The target is a universal stress protein from Acetobacterium, possibly a single domain of it. The site combines an exposed strand and loop with the face of a neighbouring helix, and the binder is a nanobody.

Target: MKKILVPVDGSEISLKGADKAVELAKKFESEVTFLSVIETKPLFYGTGVIPTNSLELIKQIEDNQSEEFEKLLGSLLEKYKSSGLVLKKKVIAGAVDAEIEEFAKEEYFDLIVMGKRGMSAAKRFFVGSNTRKIIEIAPCSVLVVKD

Starting nanobody: QVQLVESGGGLVQAGGSLRLSCAASGNISPRKVMGWYRQTPGSQRELVATIAYNSEGNAGNTNYVDSVKGRFTISGDNAKNTVYLQMSSLKPEDTAVYYCNLINLFFGGAILENYWGQGTQVTVSS

The predicted pose of the binder on its target:
Amino acid sequence: MKKILVPVDGSEISLKGADKAVELAKKFESEVTFLSVIETKPLFYGTGVIPTNSLELIKQIEDNQSEEFEKLLGSLLEKYKSSGLVLKKKVIAGAVDAEIEEFAKEEYFDLIVMGKRGMSAAKRFFVGSNTRKIIEIAPCSVLVVKD
Amino acid sequence: QVQLVESGGGLVQAGGSLRLSCAASGNISPRKVMGWYRQTPGSQRELVATIAYNSEGNAGNTNYVDSVKGRFTISGDNAKNTVYLQMSSLKPEDTAVYYCNLINLFFGGAILENYWGQGTQVTVSS
Repeated sequence: MKKILVPVDGSEISLKGADKAVELAKKFESEVTFLSVIETKPLFYGTGVIPTNSLELIKQIEDNQSEEFEKLLGSLLEKYKSSGLVLKKKVIAGAVDAEIEEFAKEEYFDLIVMGKRGMSAAKRFFVGSNTRKIIEIAPCSVLVVKD
Repeated sequence: QVQLVESGGGLVQAGGSLRLSCAASGNISPRKVMGWYRQTPGSQRELVATIAYNSEGNAGNTNYVDSVKGRFTISGDNAKNTVYLQMSSLKPEDTAVYYCNLINLFFGGAILENYWGQGTQVTVSS
């Protein structure tokens, strides 16, 4: 157990995933990477014409989200800085499931630790669609944290 | 539900100035993008200026279409959930219906809620 990947989207359960990953990393002397993915094909709700054709707007939204994720992941590095572990953070943009799979494969991760659900409001009582897909396609073992 | 109310449109001579206002009410996220778009008959709605807000509700990045850079300024009063478009050195080509837009940013960007105002006419005569 050398490298643990922790997808984090700010949800309580994803943060419990971070705690679990650090706990395991201490026992195996693993390095931990916290990863957040900016969804580039979000679900739009509301009224009227959706302004998705503006590249400038899309970039602005993605920059806003990048700043927030960098702040979140930085706070995780600070939270665990006394752990004695090698801790890394990464923010990338794309399709959440595909980016997690590709990053885990390219960087040779041994384990993905993730929450049962993400921030989505649509699936409170089920395994989240991202988690379900990652279990199916991951290039390595997946630990799913409940509660 | 979010409601947007524009004001400040009207008729102005070329070279003149106008200030548009957009007041938002309802379930508004601290993390949002607000802005102004414009549309002429037979064309698609065009981004004019947008301003993004961080999780603390503070104004961040602004964005402008090239044709208005240096002439238009977007700003906000977050305490009133209001954004402004200060338009200066107006040209006949700026004649359009101007629409306020708000996009709430939820769940790491997985869900975006998009809202429009009813529009306000700006007419620039030569």

All structures and outcomes here were predicted, and none was measured. Numbering is sequential along each chain, not by an antibody scheme. Initially, the binder's CDR3 paired its backbone with target L43, Y45 and T47, while CDR1 and CDR2 met helix residues Q60, N64 and E68.

## Variant 1: G108V

Binder G108, in CDR3, only grazed target E39, Q65 and F69. The G108V binder was predicted to be comparable to the running best, still the starting design. Valine found no lasting partner, so its added hydrophobic surface probably went unused.

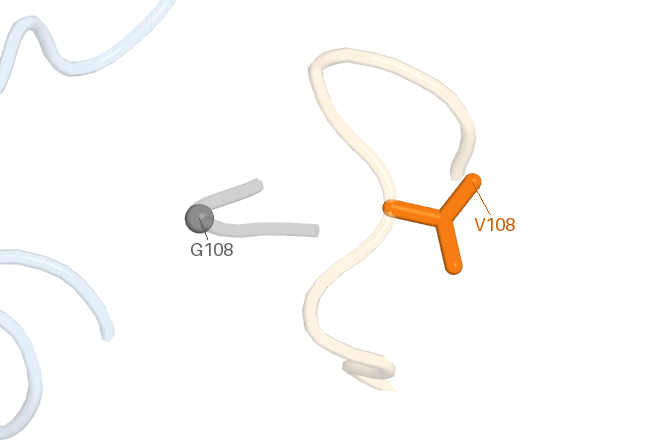
G108V, with the old binder laid onto the new pose and no target residue near enough to draw; close-ups show old side chains gray, new ones orange and target residues blue. Here and below, any dashes link polar atoms that lie close in one sampled model; some don't hold up in repeat predictions, and the text doesn't count them.

## Variant 2: L112F

Binder L112, in CDR3, lay against target P42, F44 and I61 and made backbone hydrogen bonds with L43 and Y45. L112F brought a steep decline in predicted binding. No reliable pose emerged, leaving the cause unclear.

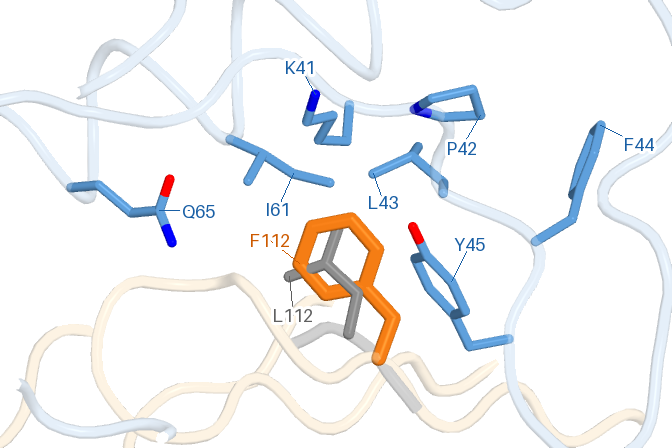
L112F with target P42, L43, F44, Y45 and I61.

## Variant 3: R31Y/L112F

Binder R31, in CDR1, hydrogen-bonded to target N64 and leaned on E68, while binder L112 sat against the strand. After R31Y/L112F, predicted binding was better, and this became the running best. Y31 kept the hydrogen bond and rested on both helix residues, and F112 retained leucine's contacts. Since L112F alone had fared badly, tyrosine made the difference in this background, perhaps by steadying the helix contact with its rigid ring.

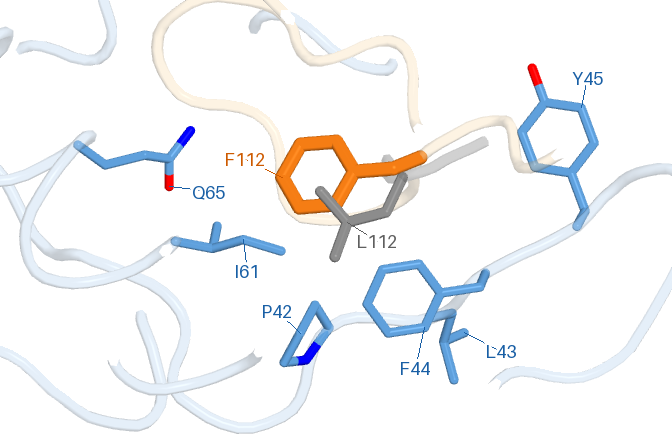
L112F in the double mutant, with target P42, L43, F44, Y45 and I61.

## Variant 4: Y53V

Binder Y53, in CDR2, hydrogen-bonded to target N64 through its backbone. Y53V appeared to compromise predicted binding. Valine only brushed N64, and binder Y31 also lost its bond there. A β-branched residue may have shifted the backbone that made the contact.

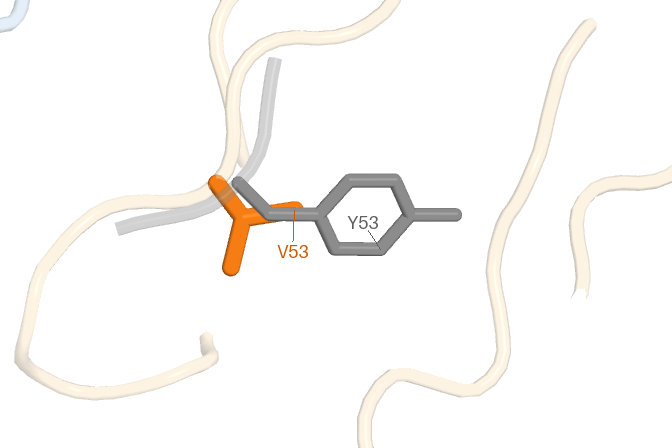
Y53V, with no target residue near enough to draw.

## Variant 5: N54L/Y115W

Binder N54, in CDR2, skimmed target N64, E68 and K71, and Y115, in CDR3, rested on target T47. With N54L/Y115W, the binder ended up binding far worse in the prediction. It could not be placed reliably, and neither mutation could be blamed individually.

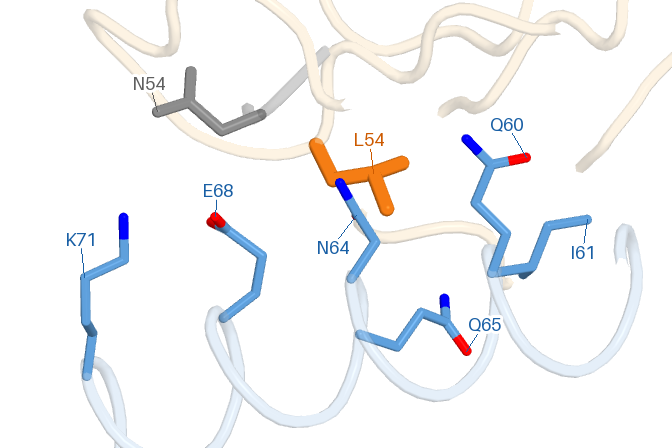
N54L, with the variant laid onto the earlier pose, near target N64, E68 and K71.

## Variant 6: L105V/G108Q

In CDR3, binder L105 touched target I61, and G108 lay loosely near target D9, Q65, F69 and M119. L105V/G108Q reduced predicted binding. V105 still reached I61, and Q108 met target D9 and F69 and hydrogen-bonded to the V37 and E39 backbones. However, binder Y31 lost target N64 and binder I103 lost target F44, suggesting that the new contacts came at the expense of established ones.

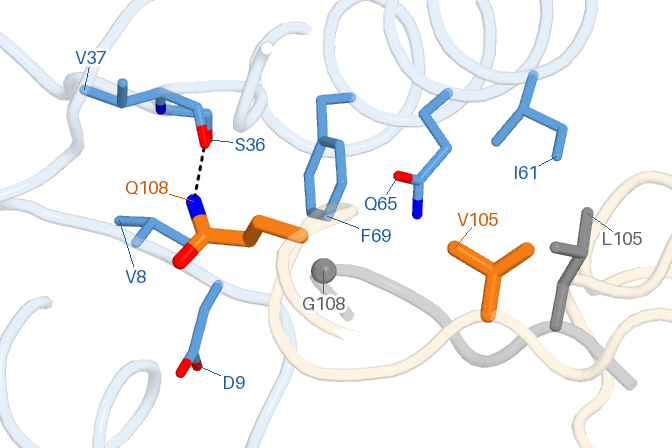
G108Q and L105V with target D9, V37, I61 and F69.

## Variant 7: I103V

Binder I103, in CDR3, nestled among target F44, I50 and L57. The I103V binder was predicted to be weaker than the running best. Valine, one carbon shorter, made only glancing contact with F44 and L57, probably leaving this hydrophobic patch underfilled.

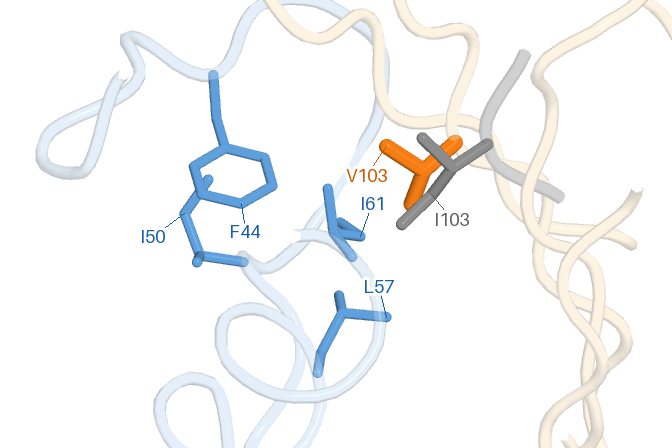
I103V with target F44, I50, L57 and I61.

## Variant 8: F107S

Binder F107, in CDR3, lay against target G10, E68, F69 and L72. With F107S, predicted binding declined. Serine merely grazed target D9; a small polar side chain presumably could not replace a ring covering that largely nonpolar surface.

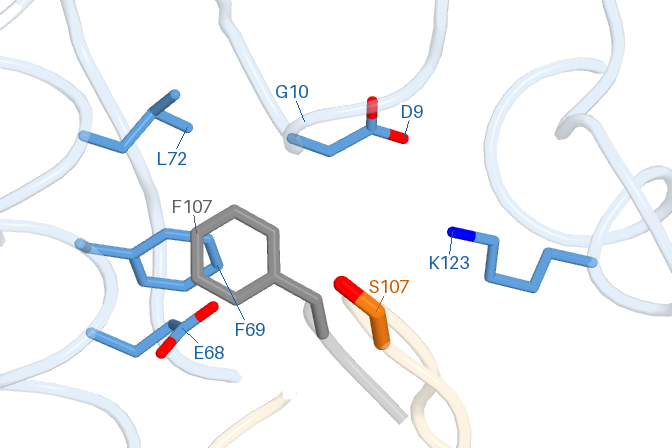
F107S with target D9, G10, E68, F69 and L72.

## Variant 9: F106I

Binder F106, in CDR3, touched target M119 and made a backbone hydrogen bond to Q65. Predicted binding after F106I was better, making this the running best. Isoleucine kept the Q65 bond but gave up M119. The contacts do not explain the gain.

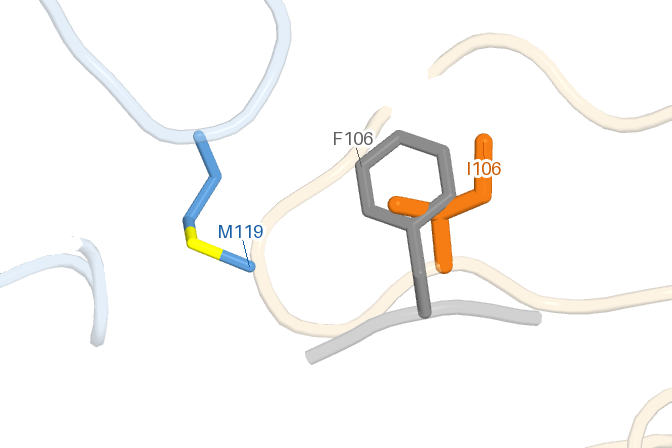
F106I with target M119.

## Variant 10: I103L/G109A

Binder I103 contacted target F44 and L57, and the backbone of G109, also in CDR3, hydrogen-bonded to target Q65. I103L/G109A appeared to weaken predicted binding. L103 traded L57 for target I61, while A109 lost the Q65 bond and touched target M119. Either mutation could have been responsible.

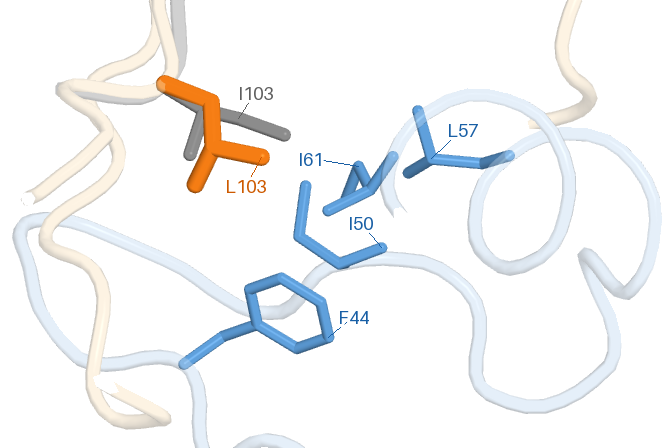
I103L in the double mutant, with target F44, I50, L57 and I61.

## Variant 11: I103L

Here binder I103, against target F44 and L57, was mutated alone. With I103L, the modelled binder ended up binding worse. Leucine lost F44 and only skimmed target L57 and I61, and binder A110 lost its backbone pairing with target L43. Leucine's different branching apparently fitted less well in this setting.

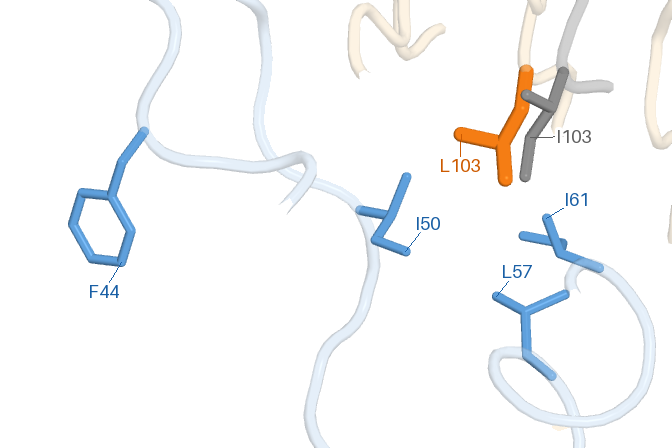
I103L with target F44, I50, L57 and I61.

## Variant 12: Y31R/N114E

Binder Y31 contacted target N64 and E68. Binder N114, in CDR3, hydrogen-bonded to the target backbone at Y45, T47 and G48 and touched I50. Y31R/N114E sharply reduced predicted binding, and no dependable pose was found. Glutamate lacks asparagine's side-chain hydrogen-bond donor, but the mutations also restored the R31 and F112 pairing of variant 2, so either could explain the drop.

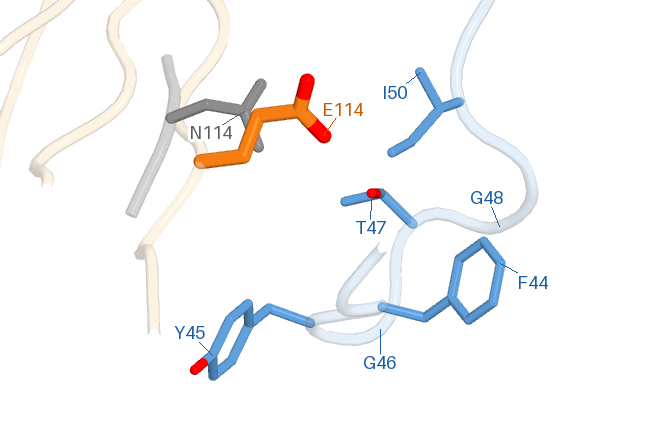
N114E with target Y45, T47, G48 and I50.

## Variant 13: S55T/I103L

Binder S55, in CDR2, hydrogen-bonded to target E68 through backbone and side chain, while binder I103 met target F44 and L57. The S55T/I103L binder was predicted to be comparable to the running best, which stayed in place. T55 kept both bonds and added nonpolar contact with E68, and L103 held F44. Threonine may have offset leucine's cost.

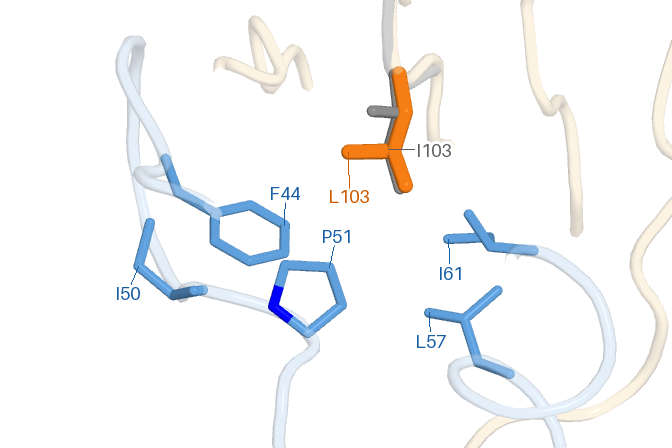
I103L in the double mutant, with target F44, I50, L57 and I61.

## Variant 14: Y115D

Binder Y115 rested on target T47. Y115D produced a large decline in predicted binding. Aspartate made no persistent contact, and binder T50 and N61 each lost a hydrogen bond to target Q60. Those distant losses suggest that the ring helped hold the overall pose.

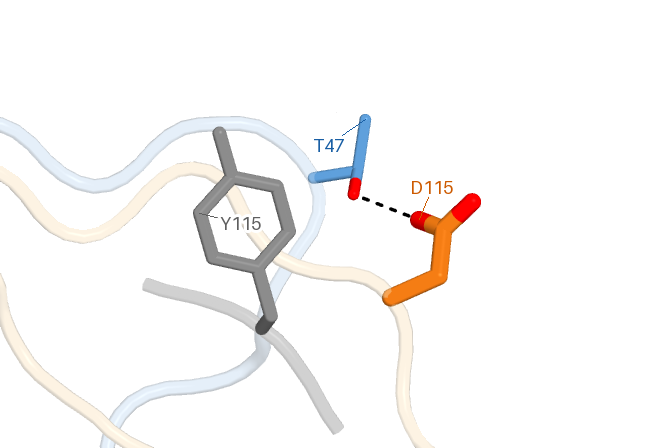
Y115D, with the old binder laid onto the new pose, beside target T47.

## Variant 15: S55T

Binder S55, hydrogen-bonded to target E68, was now mutated alone. Predicted binding after S55T was on par with the running best, and the mutation was not kept. Threonine preserved the hydroxyl and the bonds, and its extra contact with E68 apparently added little by itself.

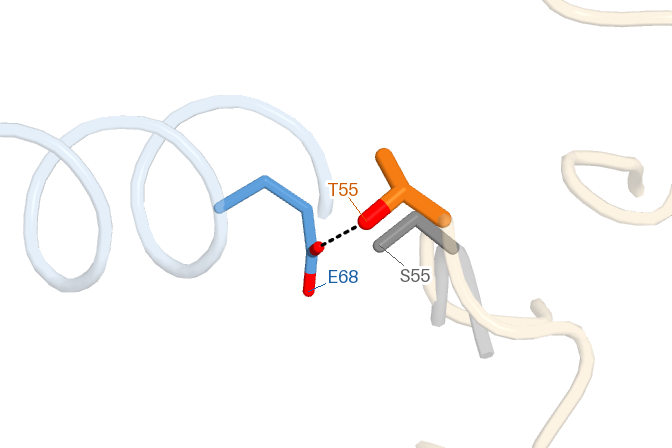
S55T with target E68.

## Variant 16: I111L

Binder I111, in CDR3, lay across target L43 and Y45. I111L appeared neutral in the prediction and was not carried forward. Leucine touched the same residues, suggesting that this surface accepts either branching pattern.

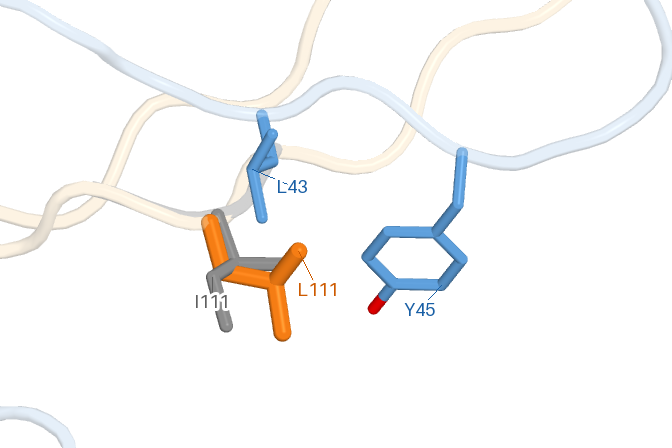
I111L with target L43 and Y45.

## Variant 17: Y31F/F112L

Binder Y31 hydrogen-bonded to target N64 and touched E68, while binder F112 met target P42 and F44 and paired with the strand. With Y31F/F112L, the binder was predicted to bind worse. L112 kept those contacts, whereas F31 touched target Q65 and E68 without bonding to N64. The missing hydroxyl is a plausible cause, though it was not tested alone.

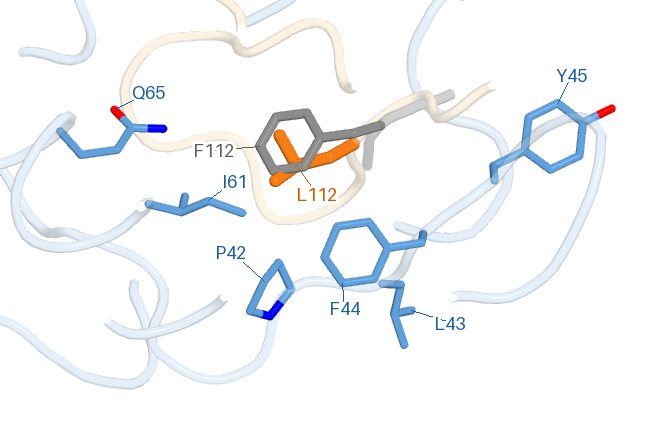
F112L with target P42, L43, F44, Y45 and I61.

## The resulting design

The overall best was variant 9, carrying R31Y/F106I/L112F. It was predicted to bind far better than the starting nanobody, with moderate confidence in the modelled interface.

Final nanobody: QVQLVESGGGLVQAGGSLRLSCAASGNISPYKVMGWYRQTPGSQRELVATIAYNSEGNAGNTNYVDSVKGRFTISGDNAKNTVYLQMSSLKPEDTAVYYCNLINLIFGGAIFENYWGQGTQVTVSS

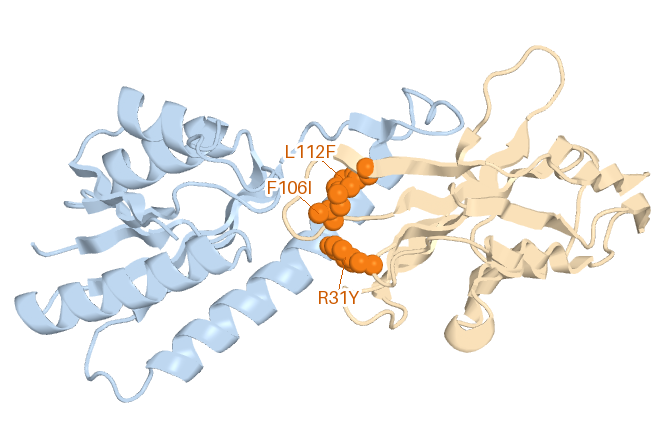
The final complex, with the target pale blue, the binder pale orange and the side chains that differ from the start as orange spheres.

## What this target wants

The predictions favor a CDR3 that pairs its backbone with target L43, Y45 and T47 through binder positions 110, 112 and 114. Around that pairing, they favor isoleucine at binder 103 for target F44 and L57, phenylalanine at 107 for target F69 and L72, and tyrosine at 115 against target T47. Binder 111 accepted isoleucine or leucine, and 106 did better with isoleucine than phenylalanine.

Along the helix, they favor hydrogen-bonding partners: binder T50 and N61 for target Q60, binder Y31 and the Y53 backbone for target N64, and serine or threonine at binder 55 for target E68. Phenylalanine at binder 112 succeeded only alongside Y31.

They disfavor smaller side chains at binder 53, 103 and 107, aspartate at 115, and R31 combined with F112. Enlarging binder G108 or G109 brought no predicted gain in the variants tried, and N114 is best retained, though it was never changed alone.